The target is a bacterial protein containing a pleckstrin homology domain. The site in question combines a short, largely hydrophobic helix with its flanking loops and a nearby stretch of strand.

Target sequence: MRNKLSIENNNLIVEPQGLDKLWSLKNKLVIPLNHIAGATLDNTILFDKKGLRSPGTAALGYYAGSFHYNNEINFYNAKKGSDIIVIQLKGEHYNRLVLSVDNPHEWVDKINNL

The starting design is an 84-residue minibinder: NLQEFYNRLKEIAEEHKDDIREQLDALYAELLEFDENEGFAGYPGLKQFIEIAKEFKEEDDNLDEEESEEIIKILFYQVEDALQ

Co-folded model of the target and the binder:
């Protein structure tokens, strides 16, 4: 498990696990639920352009941290070959979260039915 | 300056090449000293790294060799990225 997801007090909590905190440079993200536009399962997203690292890691199919592209900042903590969800945000510093998660269908359904 | 800091980290890593836990401790001490004396304000990746590393150090003094080696790799990745 790369990212632990939970919902607490009307917030989505995204917590990179173990040393992923150091790779992604985040202990956790706290996103108000009303700032979430939706979620999708997209196992091919890591083949798309990601922009400039700011700061971030890109090695061996693993992408972690902040990436700038087209005036948007996106957060990654995801590895090629895993189950990846994309969470679209609104009114936040990050435009999208790209995360390897366990139980991706459950989380996509849960987030889209908020 | 950051280049001199990087060179010092490499010297420390060579000095402690036979004990990865001691190597991490020595590198961490140098990191704290540089942060105190010069700071990492112009290097946001290194600034975030040290903030998170402090929390790891406060929570767990029992890092094993594999964990210590990975943290050292992350540190050098961040310093090298900041130098380019």
């Amino acid at each position: 498990m790369r990212n632990k997801l939970s919902i607490e007090n009307n917030n989505l909590i995204v917590e990179p696990q173990g040393l992923d905190k150091l790779w992604s440079l985040k202990n956790k993200l706290v996103i108000p639920l009303n700032h979430i536009a939706g979620a999708t399962l997209d196992n091919t997203i890591l083949f798309d352009k990601k922009g400039l690292r700011s700061p971030g890691t890109a090695a061996l199919g693993y992408y972690a941290g902040s990436f700038h592209y087209n005036n948007e900042i996106n957060f990654y903590n995801a590895k090629k070959g895993s189950d990846i969800i994309v969470i679209q945000l609104k009114g936040e510093h990050y435009n999208r979260l790209v995360l390897s998660v366990d139980n991706p269908h459950e989380w996509v359904d849960k987030i889209n039915n908020l | 300056n950051l280049q001199e800091f990087y060179n010092r980290l490499k010297e420390i890593a060579e000095e402690h090449k036979d004990d990865i836990r001691e190597q991490l401790d020595a590198l961490y001490a140098e990191l704290l000293e540089f942060d105190e004396n010069e700071g990492f304000a112009g290097y946001p990746g290194l600034k975030q790294f040290i903030e998170i590393a402090k929390e790891f150090k406060e929570e767990d003094d029992n890092l094993d060799e594999e964990e210590s080696e990975e943290i050292i790799k992350i540190l050098f990745y961040q310093v090298e990225d900041a130098l380019q």

The target's helix presents Leu19, Lys21, Leu22 and Trp23, its loops add Gly18, Leu25, Lys26 and Asn27, and the strand region supplies Arg53 and Pro55 through Ala58. The binder faces these with its helices 3 and 4. All structures and binding effects here come from computation, not measurement.

Round 1 tries F56R in helix 3, where the binder's Phe56 rests against the target's Gly18, Leu19 and Lys21. The predicted effect is that binding gets much weaker. No reliable bound structure emerges, plausibly because a positive charge now sits on a greasy surface beside a lysine. Phe56 stays.

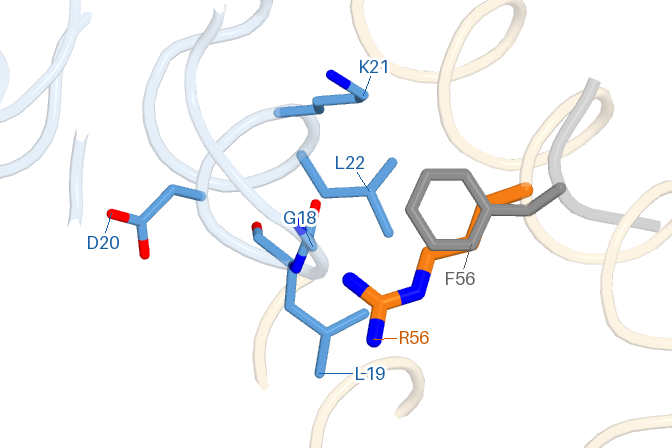
F56R overlaid on the earlier pose near target Gly18, Leu19 and Lys21, with the old side chain gray, the new one orange and target residues blue. The close-ups each come from a single predicted structure, whose polar contacts are dashed; only those that persist from model to model count as bonds in the text.

Round 2 is F56M+K73F+Q78H. Besides Phe56, this replaces two helix 4 residues: Lys73, which has no lasting contact, and Gln78, which lies against target Leu25. Introducing these is predicted to raise binding, and the variant becomes the best design so far. Met56 meets target Leu22, Phe73 reaches target Trp23, and His78 keeps the Leu25 contact while hydrogen bonding to the Leu22 backbone. Covering the tryptophan and satisfying a backbone group could both help, but the credit can't be divided.

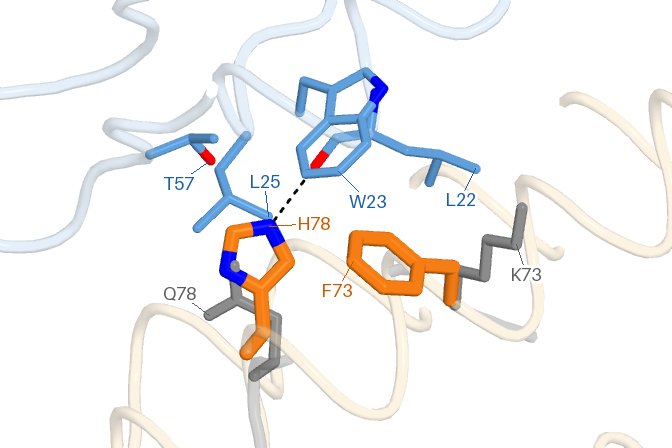
Q78H and K73F with target Leu22, Trp23 and Leu25.

Round 3 tests F49I+I74V+Q84R. Phe49 covers target Leu22 and Leu25, Ile74 sits against target Leu22 and Trp23, and the terminal Gln84 only grazes target Arg53. Should the binder carry these substitutions, its affinity is expected to fall sharply. The model can't place it convincingly. Shrinking two central hydrophobic side chains may leave gaps around Leu22, and the arginine could repel Arg53.

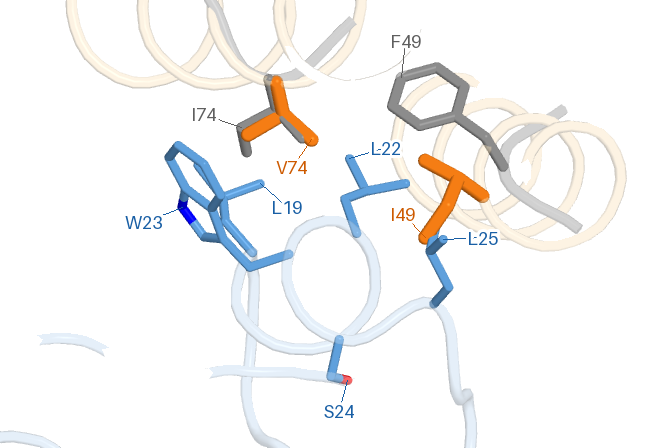
I74V and F49I overlaid on the earlier pose, with target Leu22, Trp23 and Leu25.

Round 4, F49Y+F73Y+I74V, again alters the binder's cover over target Leu22, Trp23 and Leu25. Against the best design so far, this variant is predicted to bind more weakly. Each new side chain keeps its predecessor's partners, so the contacts alone don't explain the drop. Valine may fill the space less well, or a tyrosine hydroxyl may be awkward to bury.

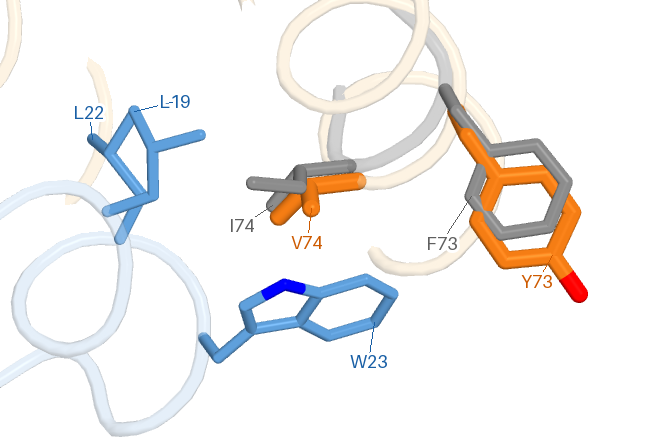
I74V and F73Y beside target Leu19, Leu22 and Trp23.

Round 5 brings E70I+F73V+I74F. All three original residues touch target Trp23, Glu70 through a hydrogen bond. Glu70 also leans on target Leu19, and Ile74 on Leu22. The predicted effect is far weaker binding, and no dependable complex is found. Isoleucine can't make that hydrogen bond, and moving the aromatic bulk from position 73 to 74 may spoil the fit around the tryptophan.

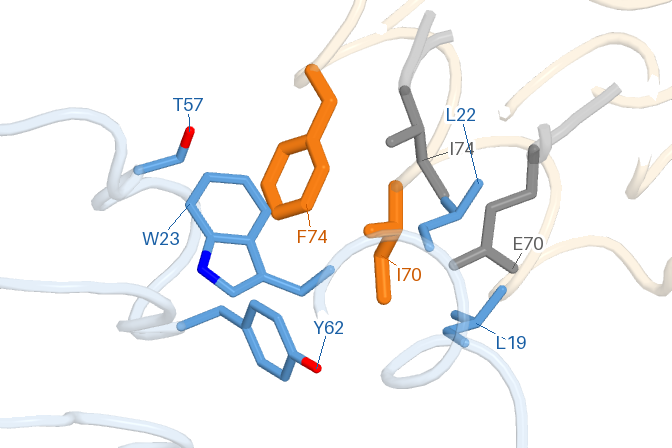
I74F and E70I near target Leu19, Leu22 and Trp23.

Round 6 is E69R alone, at a helix 4 position with no persistent target contact. Introducing it is predicted to strengthen binding, so it joins the best design so far. Arg69 makes no persistent contact either, leaving the gain unexplained by the interface. One possibility is that it eases charge repulsion within this very acidic part of the binder.

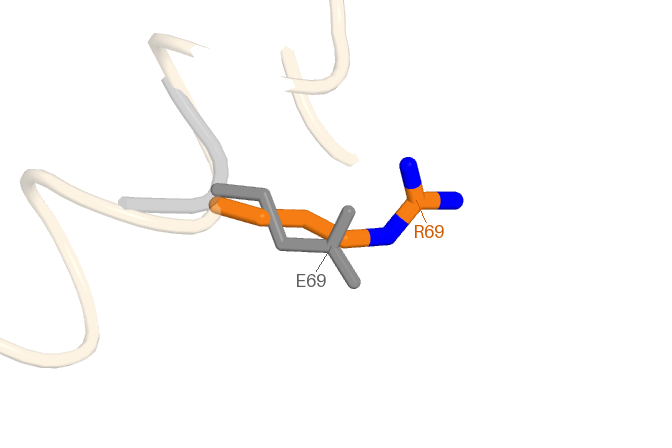
E69R, with no target residue near enough to be drawn.

Round 7 combines I52D+M56Q+H78F. Ile52 nestles among target Lys21, Leu22, Leu25 and Lys26, Met56 touches Leu22, and His78 bonds to that leucine's backbone while resting on Leu25. Should the binder carry this set, its computed affinity falls steeply, with no credible docking. Aspartate might look attractive near two lysines, but it probably sacrifices needed nonpolar packing. Glutamine adds more polarity, and phenylalanine can't supply the histidine's hydrogen bond.

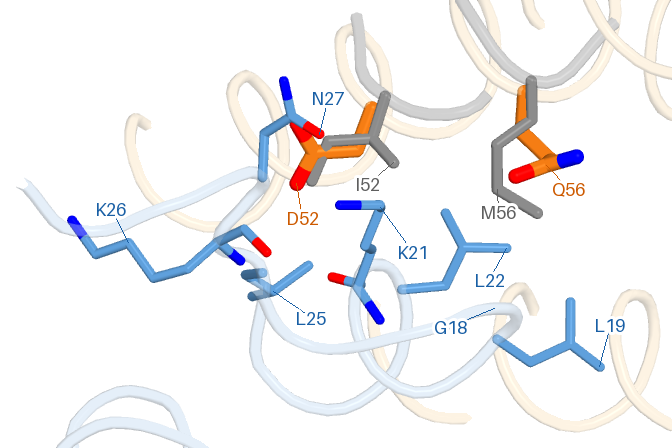
I52D and M56Q overlaid on the earlier pose, with target Lys21, Leu22, Leu25 and Lys26.

Round 8 is F49E+M56K+E70V. Phe49 and Met56 both contact target Leu22, Phe49 also covers Leu25, and Glu70 engages target Leu19 and Trp23. Next to the best design so far, the variant is expected to bind far more weakly. Its position on the target is uncertain. Burying charges against leucines is likely costly, and valine offers the tryptophan no polar partner.

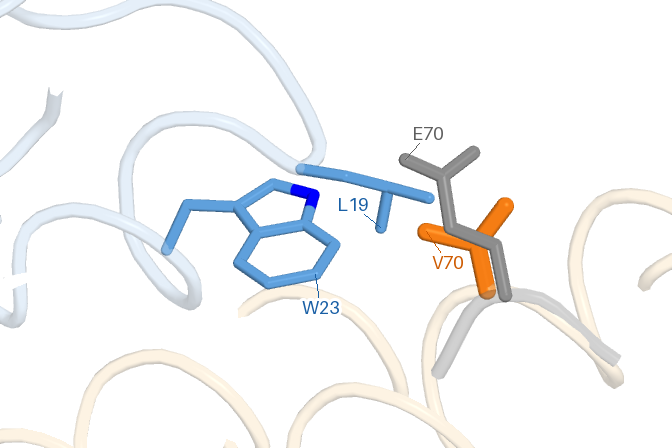
E70V overlaid on the earlier pose beside target Leu19 and Trp23.

Round 9 tries A53L+E55D+F73H. The binder's Ala53 just brushes target Leu22, Glu55 hydrogen bonds to target Asn27, and Phe73 lies on target Trp23. The predicted effect is stronger binding, making this the best design so far. Leu53 still only skims Leu22, Asp55 loses the Asn27 bond, and His73 stays on the tryptophan. Meanwhile Met56 extends its reach to target Leu19 and Lys21. The larger residue at 53 may help seat the methionine, though nothing isolates that effect. The Asn27 bond appears dispensable.

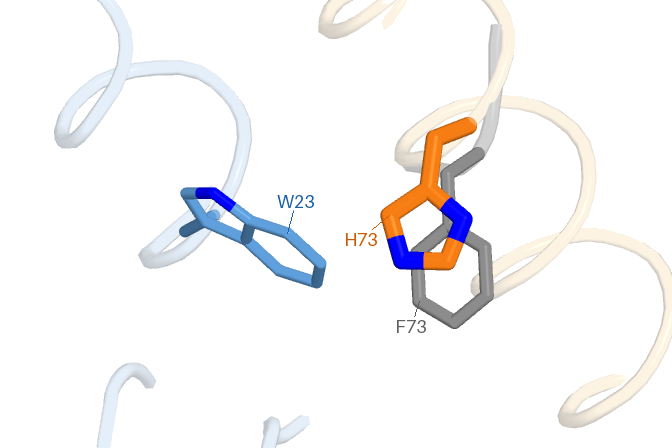
F73H beside target Trp23.

Round 10 tests Q48R+E70D+H78F. Gln48 and His78 touch target Leu25, while Glu70 and His78 hydrogen bond to target Trp23 and the Leu22 backbone, respectively. Introducing these is predicted to lower binding. Both bonds disappear, although Phe78 contacts Trp23 and Leu25, and Arg48 brings its charge close to target Lys26. Elsewhere, the binder's Ile52 and Asp55 pick up target Asn27, but Met56 leaves Leu19 and Tyr77 loses its bond to the target's Ala58 backbone. The lost bonds and added repulsion probably outweigh the gains.

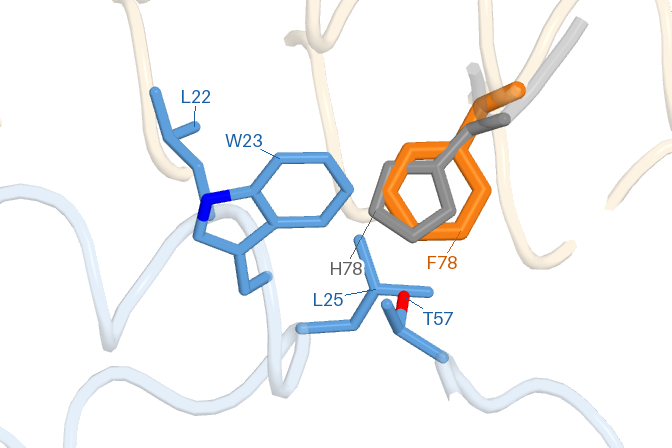
H78F with target Leu22, Trp23 and Leu25.

Round 11 makes the single substitution M56A, where methionine now spans target Leu19, Lys21 and Leu22. Should the binder carry it, predicted affinity drops a long way, and no trustworthy pose remains. Alanine is nonpolar and comfortable in a helix, so the likely problem is reach. Together with F56R, this suggests the position needs both size and hydrophobicity.

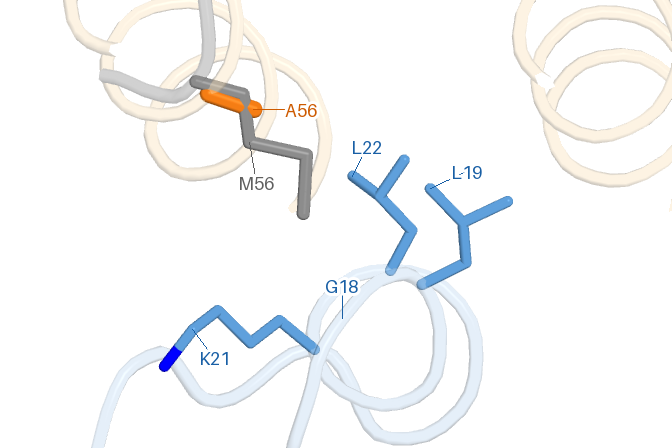
M56A overlaid on the earlier pose near target Leu19, Lys21 and Leu22.

Round 12 is Q48F+F49M+E67I. Gln48 and Phe49 share target Leu25, Phe49 also covers Leu22, and Glu67 hardly reaches target Leu19. Compared with the best design so far, the variant is modelled as binding much more weakly. Phe48 spreads over target Leu25, Lys26 and Asn27, Ile67 meets Leu19, and the binder's Leu53 meets Leu22. However, Met49 and Met56 both lose Leu22, and Met56 also leaves target Lys21. New contacts, mostly around the rim, apparently can't compensate for a looser center.

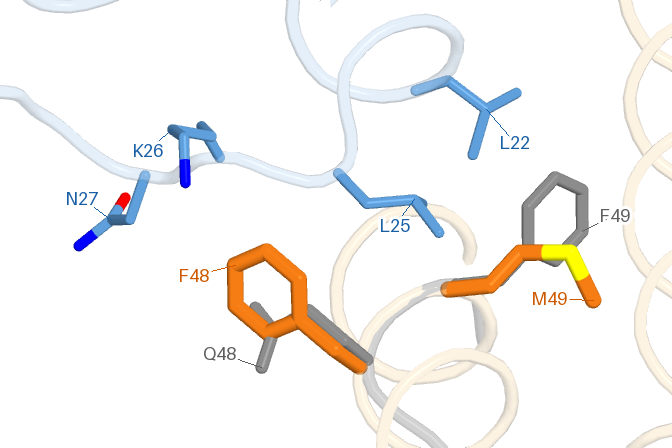
Q48F and F49M, with the old binder overlaid on the new pose, near target Leu22, Leu25, Lys26 and Asn27.

Round 13 applies F49Y+I52V+L53H along helix 3. Phe49 and Ile52 both grip target Leu22 and Leu25, Ile52 also touches Lys21 and Lys26, and Leu53 skims Leu22. The expected effect is a large loss of binding. Tyr49 keeps its partners, Val52 trades Lys26 for target Asn27, His53 contacts Leu22, and Met56 loses Lys21. These modest shifts hardly explain so large a drop, though smaller or more polar groups around Leu22 may seal it less well.

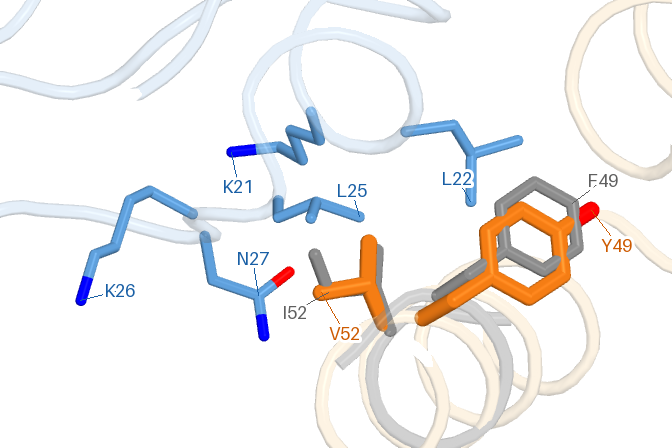
I52V and F49Y among target Lys21, Leu22, Leu25, Lys26 and Asn27.

Round 14 tries G45A+E66D+D81N. Gly45 is marginally in touch with target Leu25 and Pro55, Glu66 has no regular partner, and Asp81 forms a salt bridge with target Arg53. Introducing these is expected to weaken binding. Ala45 only grazes Leu25, Asp66 stays unengaged, and neutral Asn81 lets go of the arginine. The missing salt bridge is the most plausible cause, despite closer contact between the binder's Leu53 and target Leu22.

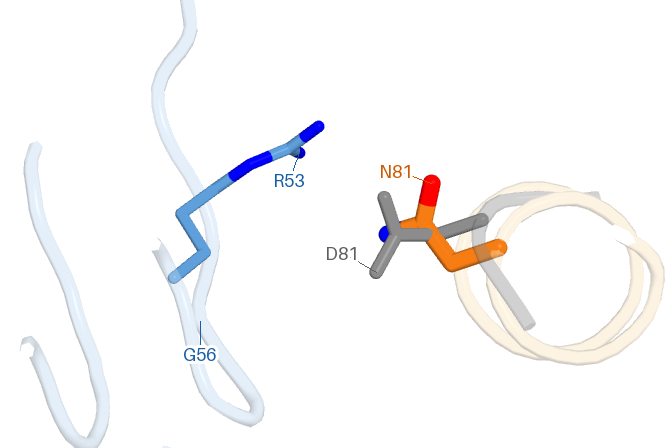
D81N near target Arg53 and Gly56.

Round 15 is E70R alone, replacing the glutamate that rests on target Leu19 and bonds to Trp23. Should the binder carry it, its computed affinity falls greatly. Arg70 still touches Leu19, but arginine can't accept a hydrogen bond from the tryptophan's ring NH. The pose shifts, breaking the binder's Tyr77 bond to the target's Ala58 backbone and its Asp81 bridge to target Arg53. Glu70 therefore seems to help hold all of helix 4 in register.

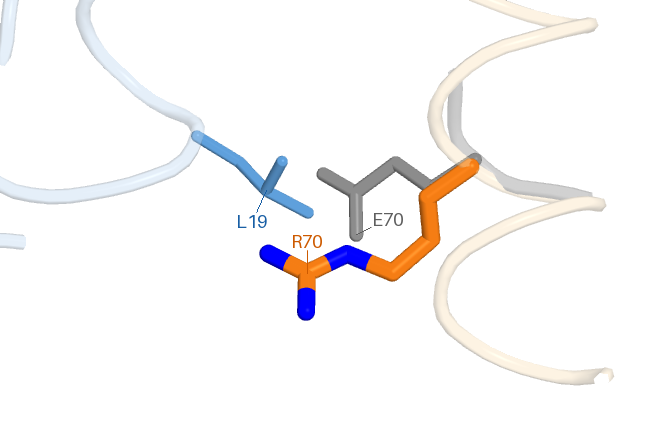
E70R beside target Leu19, with the old binder overlaid on the new pose.

Round 16 tests I52F+H78F+D81Y. Ile52 fits among the target's Lys21, Leu22, Leu25 and Lys26, His78 bonds to the Leu22 backbone, and Asp81 pairs with target Arg53. Set against the best design so far, this variant is predicted to bind far more weakly and has no well-defined placement. The rings give up the backbone bond and salt bridge, and phenylalanine may be too bulky at 52.

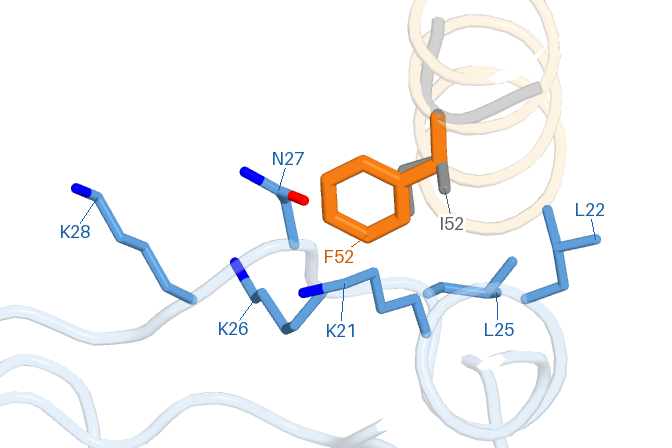
I52F overlaid on the earlier pose, with target Lys21, Leu22, Leu25 and Lys26.

Round 17 combines F49Y+E67L+E70L. Phe49 covers target Leu22 and Leu25, while Glu67 grazes target Leu19 and Glu70 engages both Leu19 and Trp23. The computed effect is that binding weakens greatly, with no convincing complex. Leucines might seem natural next to Leu19, but Leu70 can't bond to the tryptophan, and Tyr49 may add its own penalty.

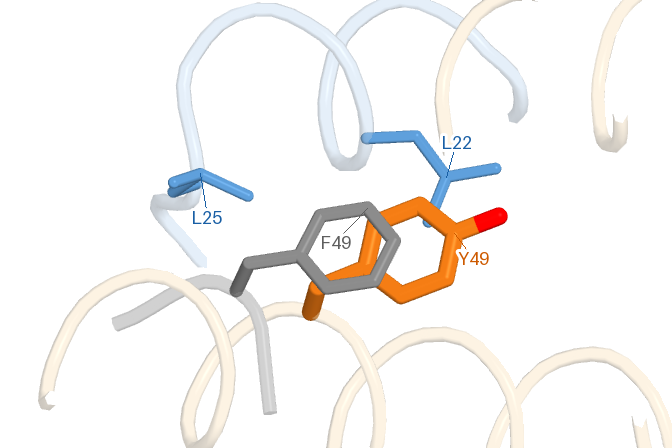
F49Y with target Leu22 and Leu25.

Round 18 is L53I+E70I+H73F. Leu53 lightly touches target Leu22, and Glu70 and His73 both engage target Trp23. Introducing these is predicted to lower binding severely, and the model settles on no reliable arrangement. Phe73 was accommodated earlier, so suspicion falls more on losing Glu70, although Ile53 could contribute.

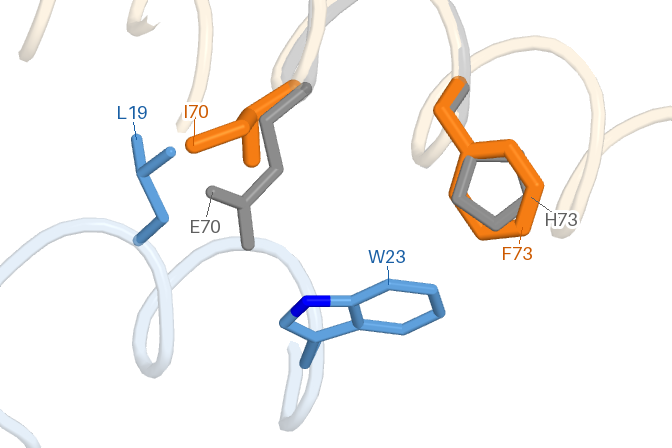
E70I and H73F overlaid on the earlier pose near target Leu19 and Trp23.

The best design overall is the one from round 9, which carries A53L+E55D+F56M+E69R+K73H+Q78H relative to the start. Its interface is modelled with confidence, and it is predicted to bind far better than the starting design.

Final sequence: NLQEFYNRLKEIAEEHKDDIREQLDALYAELLEFDENEGFAGYPGLKQFIEILKDMKEEDDNLDEEESREIIHILFYHVEDALQ

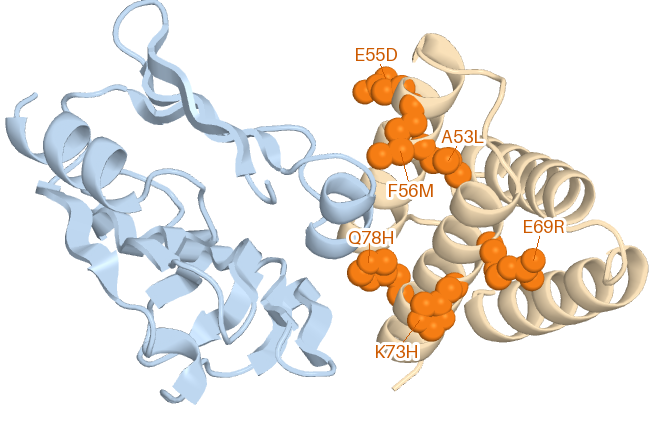
The final complex, with the target pale blue, the binder pale orange and side chains that differ from the start as orange spheres.

For this target, the predictions favor a snug hydrophobic cover over Leu19, Leu22, Trp23 and Leu25, supplied by the binder's Phe49, Ile52, Met56, Ile71 and Ile74, with Gln48 at the edge. Position 56 has the clearest evidence for needing a sizeable nonpolar side chain. Variants altering 49, 52 or 74 all fare worse, though always with other substitutions present, and 71 is untested. The improved designs also put a ring at 73 against target Trp23, and Arg69 helps without a steady contact.

Around that core, the predictions favor well-placed polar groups on helix 4: Glu70 for target Trp23, His78 for the Leu22 backbone, Tyr77 for target Arg53 and the Ala58 backbone, and Asp81 for Arg53. Glu70 is the best supported, since every variant replacing it loses ground, even with aspartate. Avoid putting charges in the hydrophobic core, trimming its side chains, adding positive charge next to target Lys26, or trading these polar anchors for more nonpolar surface.